Minibinder variants against PurS

The target is phosphoribosylformylglycinamidine synthase subunit PurS from the Terrabacteria group.

Target sequence: MSIEFRFAVNVLPKPGILDPQGRAVEGSLAHLSIEGVTGVRVGRRVELTVAAEDEGAARAVVERLAGELLSNPLIEAFGVELLGATSSTTSAGSPTAAAPTTSTGQAGR

Starting binder sequence: GKRFTYEAMGETFTFEYDPNDDLAFLNIGLDMADRLAAVVEARVEKLVKKYGLNEEQREEAMYEEYMKMKEDFEEFLKGLDEHLANQ

Predicted complex (target, then binder):
């Protein structure tokens, strides 16, 4: 197993469930003369890494974690967002005798 | 500073604030939100210990406590708004 997947789990109160922090923000708007803002919801963002054979397997683990540990399914909803993936190698490519110094370590995977 | 006192859930909540602070409503509201979360957790933990609740039962107790608090918190915010308007 050599692929590490980075995910974000965003957890928010379901519509109709009390969100005291969101309500406090909404109630403050008039006191600050701020108009046109409604529906404030305040939640949690959890970022984590999963090692798996492929993205589907990784996502299944994350969704299970989100539903079983990170949220209460009666009062909260969650979304899962893939942030990236990198191959995990314990024997990272052996140094080459003429390896360029750092031409471009682009980590855009 | 000034004081705002609110009674709910068998407890008395007191907040001190600066009447010239434009953020008084927000700061008091966020403080109360934190205090309510602590009250819910304490009540649910007492139930877990008393009845040996499993995780599913713990989640249901959390849901029920939040539903009980909904109107209390809305009344709190209304009372706070009225209190600050009269200062």
């Amino acid at each position: 197993m050599s692929i590490e997947f980075r995910f974000a789990v965003n957890v928010l109160p379901k519509p109709g469930i009390l969100d005291p922090q969101g309500r406090a923000v909404e109630g403050s708007l008039a006191h600050l003369s701020i108009e046109g803002v409604t529906g404030v919801r305040v939640g949690r963002r959890v970022e984590l890494t999963v090692a798996a054979e492929d993205e589907g397997a990784a996502r299944a683990v994350v969704e299970r974690l989100a539903g079983e540990l990170l949220s209460n399914p009666l009062i909260e909803a969650f979304g899962v967002e893939l942030l990236g993936a990198t191959s995990s190698t314990t024997s990272a490519g052996s140094p080459t005798a003429a390896a360029p110094t750092t031409s471009t370590g682009q980590a855009g995977r | 500073g000034k004081r705002f006192t609110y009674e709910a859930m068998g407890e008395t909540f007191t907040f001190e604030y600066d009447p010239n602070d434009d953020l008084a409503f927000l700061n008091i509201g966020l403080d109360m939100a934190d205090r309510l979360a602590a009250v819910v957790e304490a009540r649910v933990e007492k139930l877990v210990k008393k009845y040996g609740l499993n995780e599913e039962q713990r989640e249901e107790a959390m849901y029920e406590e939040y539903m009980k608090m909904k109107e209390d918190f809305e009344e709190f915010l209304k009372g706070l708004d009225e209190h600050l308007a009269n200062q």

All structures and binding changes reflect a computed assessment of each variant's interface, not measurement.

In round 1, the binder replacements F25L+K70E+E74D are likely a major setback. In the starting design, binder F25 lies against target G27, S28 and H31, binder K70 hydrogen-bonds to the backbone of target G16, and binder E74 forms a salt bridge with target R23. The variant cannot be placed reliably, and no single replacement can be blamed.

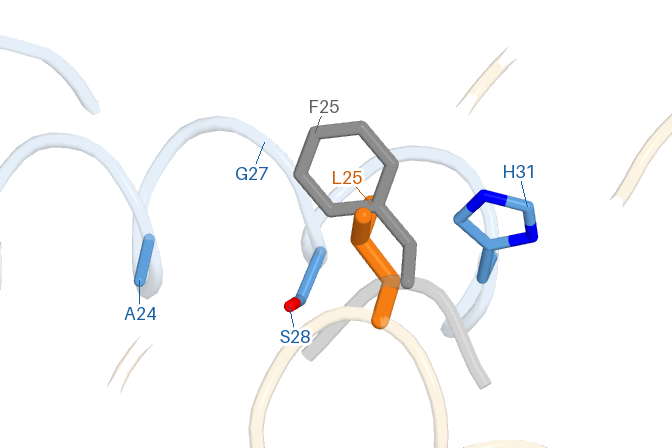
F25L is shown near target G27, S28 and H31, with the old side chain gray, the new one orange and target residues blue. Dashes in these pictures mark polar contacts in a single prediction; the text goes by what most predictions agree on, which may be fewer bonds.

Should the binder carry E59W, as in round 2, its predicted affinity holds roughly steady. On helix 2, tryptophan keeps the packing against target N72 and P73 and adds L74, but a backbone hydrogen bond to N72 disappears. These effects may cancel, and the starting design remains the parent sequence, the best so far.

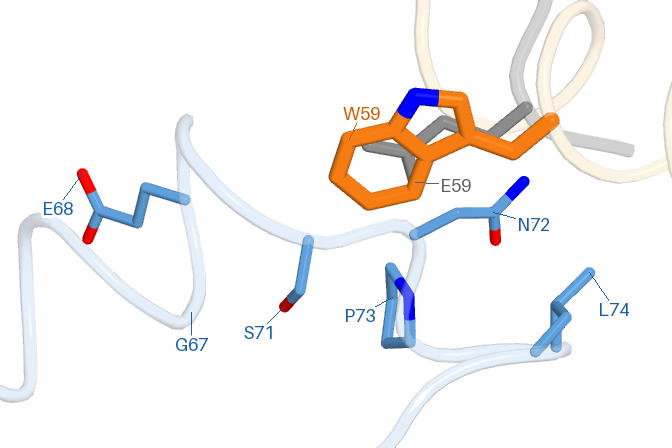
E59W is shown beside target N72, P73 and L74.

Round 3 assesses F25R+L77Q, and the computed verdict is a large loss. Binder L77 normally rests against target R23, so two hydrophobic contact residues become charged or polar together. No dependable complex emerges to show which matters more.

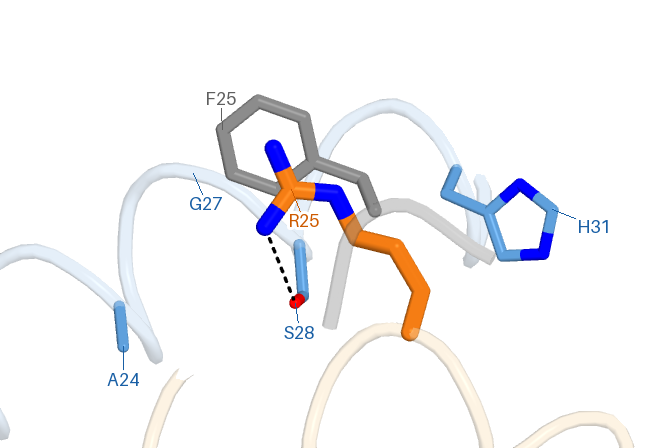
F25R appears with target A24, G27, S28 and H31.

The L30S+E60W+E74D variant of round 4 is predicted to bind about as strongly as the parent sequence and is not retained. Binder S30 exchanges packing on target Q21 and A24 for hydrogen bonds to Q21. The new tryptophan reaches target L74, and the aspartate preserves the salt bridge to target R23, suggesting that either acid can serve there.

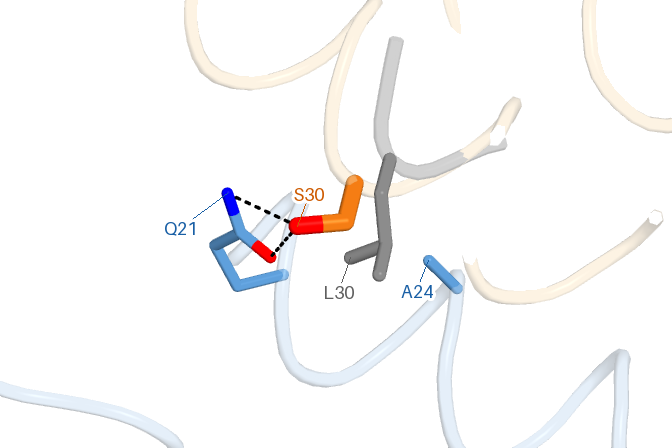
L30S is shown beside target Q21 and A24.

In round 5, E59D+F73M is likely a severe setback. It shortens the acid beside target N72 and P73 and removes the ring that meets target L18 and P20. The variant's placement is too uncertain to separate these effects.

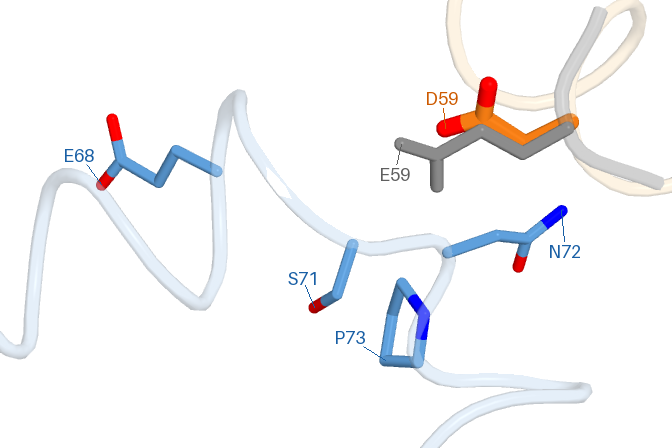
E59D, overlaid on the earlier design's pose, appears near target N72 and P73.

With F25S alone in round 6, the binder's affinity is expected to fall sharply, and no reliable binding arrangement is found. Serine is probably too small and polar to replace this helix 1 ring across target G27, S28 and H31. Losing the ring may also have contributed in rounds 1 and 3.

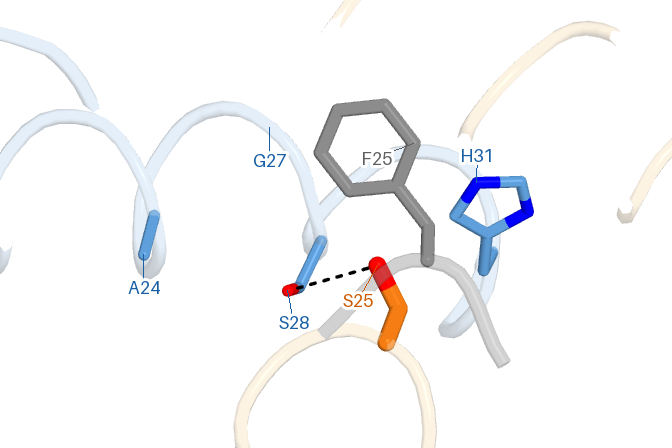
F25S is shown with target A24, G27, S28 and H31.

For E60K+E64K in round 7, the predicted result is a loss. Binder E60 only grazes target L74, and binder E64 has no persistent partner. These contacts do not explain the decline, and the variant's position on the target is unresolved.

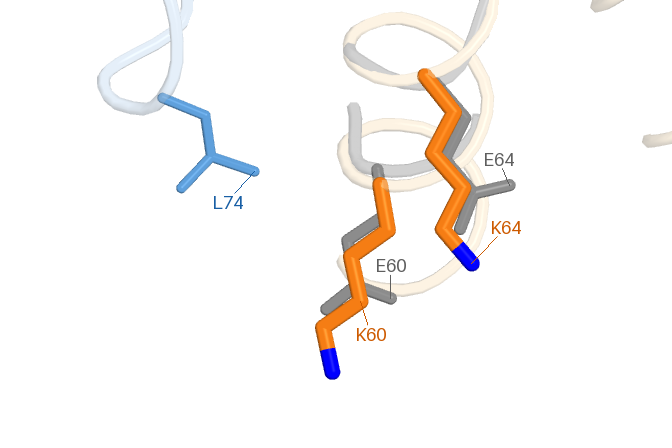
E60K+E64K is superimposed on the earlier design's pose near target L74.

The E55K variant of round 8 is predicted to bind far more strongly than the parent sequence. Binder E55 has no lasting target contact, whereas lysine lies against target E68 and hydrogen-bonds to its backbone. A positive charge plausibly suits this acidic neighbour better than a negative one. E55K is carried forward.

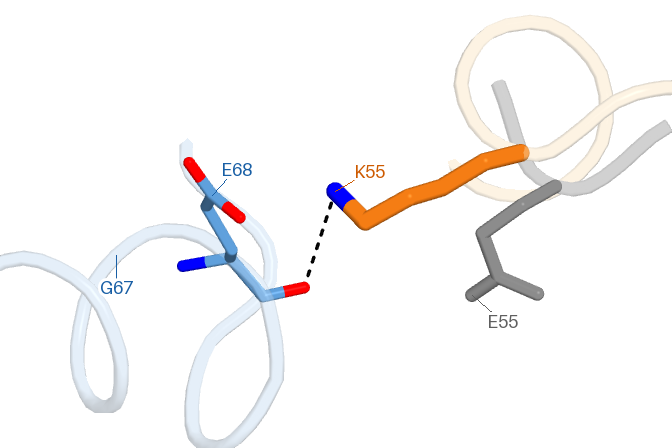
E55K is shown beside target G67 and E68.

In round 9, E59A+Y63E+K70D is likely a large setback. In the parent sequence, binder Y63 covers target I17, L74 and I75, and binder K70 leans on target L18. Acids probably suit these hydrophobic surfaces poorly, although alanine also trims the side chain facing target N72 and P73. No trustworthy complex is available to distinguish the causes.

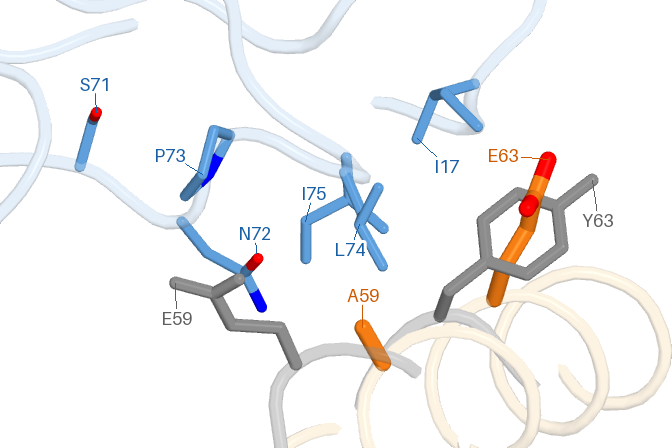
E59A+Y63E appears with target I17, N72, P73, L74 and I75.

Should the binder carry F25Y+E59W+M69E, as in round 10, its predicted affinity rises. Binder Y25 retains the phenylalanine's contacts, while binder W59 adds packing on target E68, which binder K55 gives up, and keeps the backbone hydrogen bond to target N72. Binder position 69 largely withdraws from target L18. Elsewhere, binder L36 meets target P20 and binder K70 regains its bond to target G16. No replacement can be credited alone, and all three enter the parent sequence.

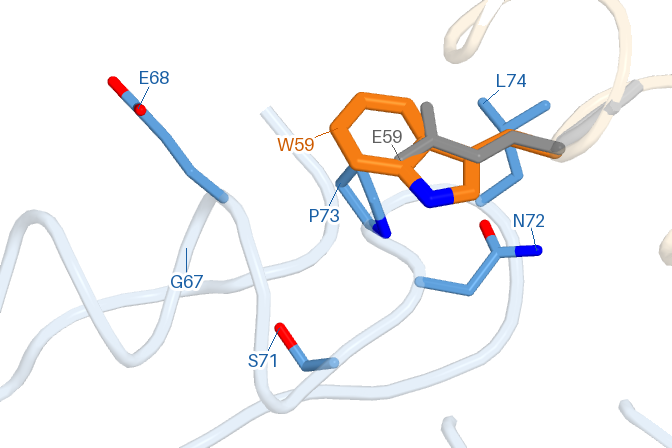
E59W is shown with target E68, N72 and P73.

Round 11 assesses Y63Q, and the computed verdict is a heavy loss. Glutamine still touches target L74 and I75 but no longer reaches I17. The broad tyrosine ring seems to span this hydrophobic patch as a polar amide cannot, consistent with round 9.

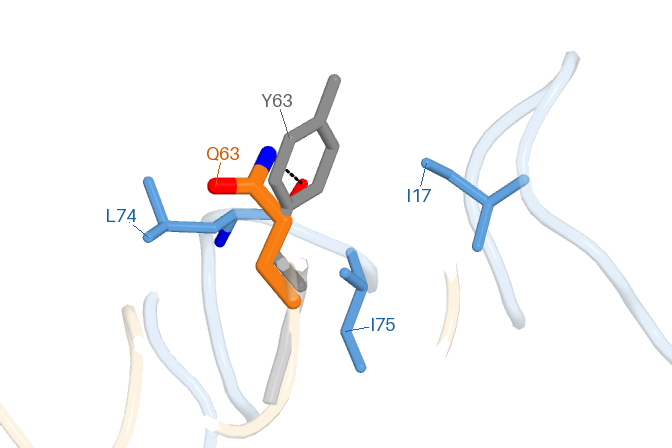
Y63Q appears beside target I17, L74 and I75.

The F73Y+L77F+L84M variant of round 12 is modelled as binding less strongly than the parent sequence. Binder Y73 gains a hydrogen bond to the backbone of target P20 and contact with R23, but leaves L18. Binder F77 adds target A24, while binder M84 loses hold of target H31. The lost contacts may outweigh the new ones.

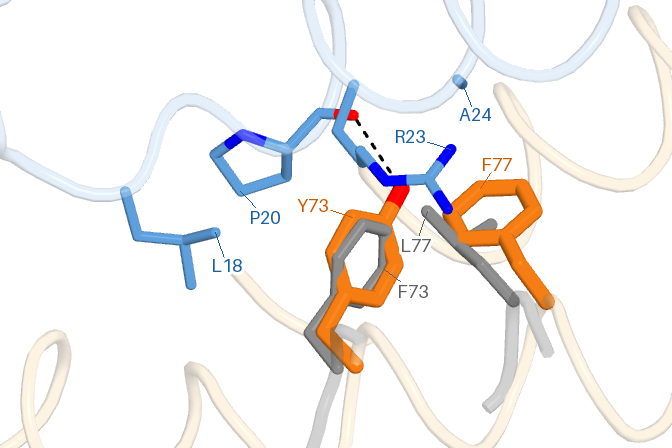
F73Y+L77F is shown with target L18, P20, R23 and A24.

In round 13, Y25F+Y66F+F73M is likely a setback. Binder F25 adds target A24, binder F66 settles against target I17, L18 and P20, and methionine keeps the partners of binder F73. However, binder L36 and K70 lose their respective links to target P20 and G16, which may offset the extra packing.

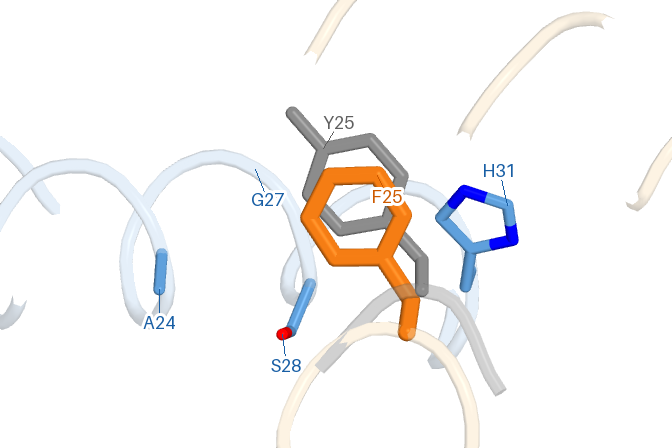
Y25F appears with target A24, G27, S28 and H31.

With L26F+M67V+L77R in round 14, affinity is expected to drop steeply. Binder L26 normally sits against target V25 and S28, binder M67 brushes target I17, and binder L77 meets target R23. Crowding by phenylalanine or repulsion between arginines could be responsible, but the variant has no reliable placement to support either idea.

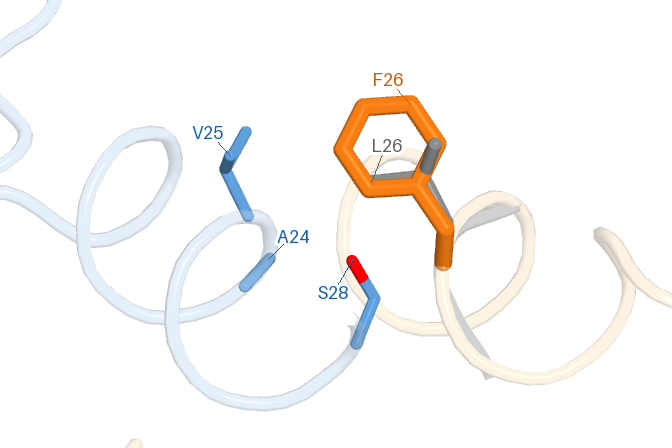
L26F, laid over the earlier design's pose, appears near target A24, V25 and S28.

For L30Y in round 15, the predicted result is a loss. Leucine touches only target Q21, whereas tyrosine also reaches A24 and V25, so the contacts do not explain the decline. Since serine was tolerated alongside other replacements in round 4, the site may prefer smaller side chains.

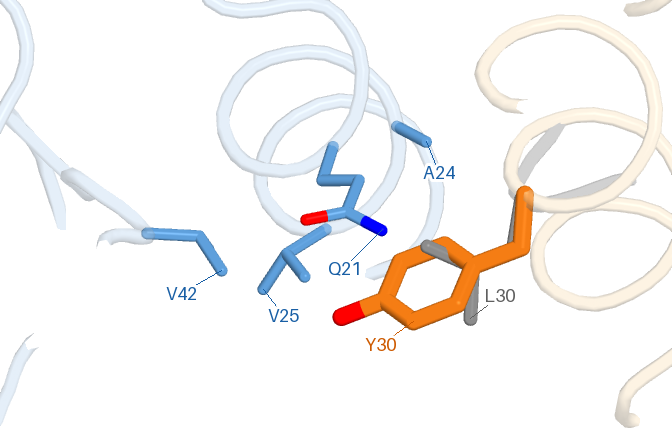
L30Y is shown with target Q21, A24, V25 and V42.

The W59F variant of round 16 is predicted to bind more weakly than the parent sequence. Phenylalanine preserves the interactions with target N72 and P73 but misses target E68, against which binder K55 packs again. Tryptophan's greater reach appears useful in this background, although it gave no advantage over glutamate in round 2.

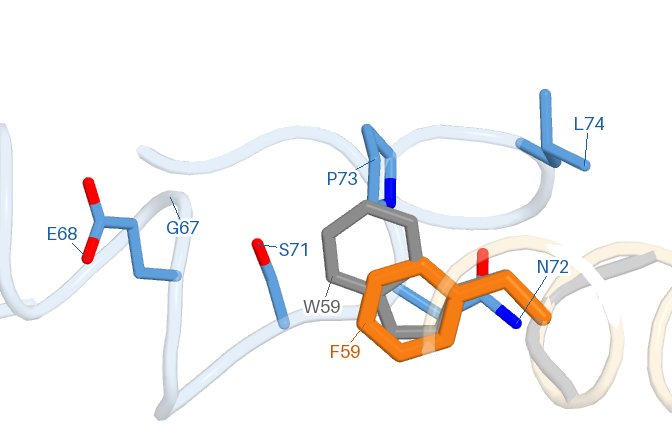
W59F appears beside target E68, N72 and P73.

In round 17, D22M+M62E is likely an improvement. Both original binder residues make only marginal contact. Methionine in the binder loop now rests on target L32, while glutamate on helix 2 hydrogen-bonds to target N72 and lies against I75. Either the hydrophobic pairing or the polar bond could account for the gain, and both replacements are kept.

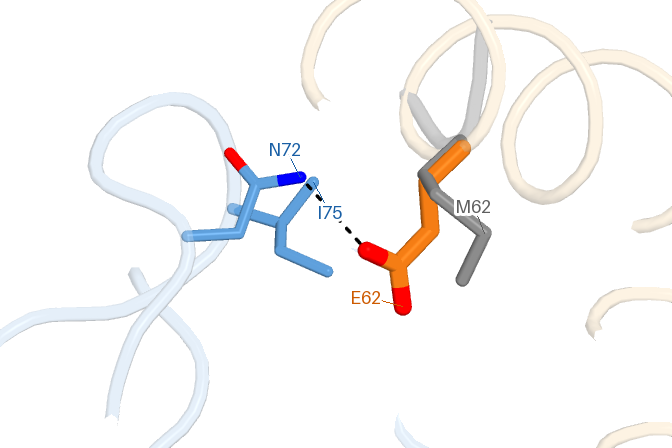
M62E is shown beside target N72 and I75.

The best design overall carries D22M+F25Y+E55K+E59W+M62E+M69E. Its interface is modelled with confidence, and it is predicted to bind far more strongly than the starting design.

Final binder sequence: GKRFTYEAMGETFTFEYDPNDMLAYLNIGLDMADRLAAVVEARVEKLVKKYGLNKEQRWEAEYEEYMKEKEDFEEFLKGLDEHLANQ

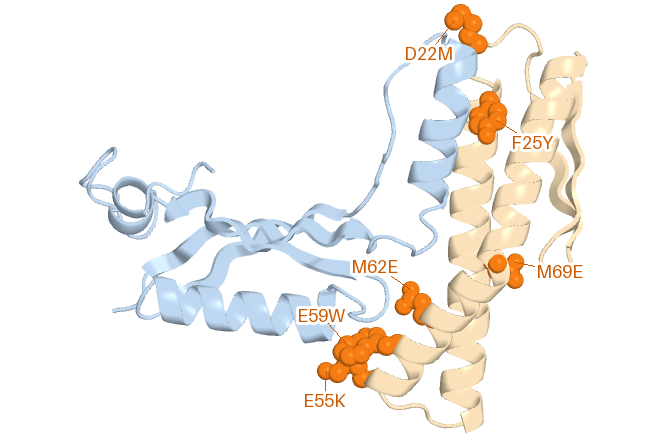
The whole final complex shows the target in pale blue and the binder in pale orange, with side chains that differ from the start as orange spheres.

The predictions favor a binder with phenylalanine or tyrosine at position 25, over target G27, S28 and H31, and tyrosine at position 63, across target I17, L74 and I75. They also favor lysine at binder position 55 beside target E68 and, in that background, tryptophan over phenylalanine at binder position 59. Single replacements support the importance of all four sites.

Combined replacements give less direct support for binder M22 against target L32, binder E62 against target N72, and an acid at binder position 74 opposite target R23. They likewise suggest retaining binder L26, K70, F73, L77 and L84. The predictions argue against replacing the binder's rings at 25 or 63 with nonaromatic polar residues, placing tyrosine at 30, or introducing lysines at 60 and 64 together. Added contacts alone do not ensure stronger predicted binding, particularly when established ones are lost.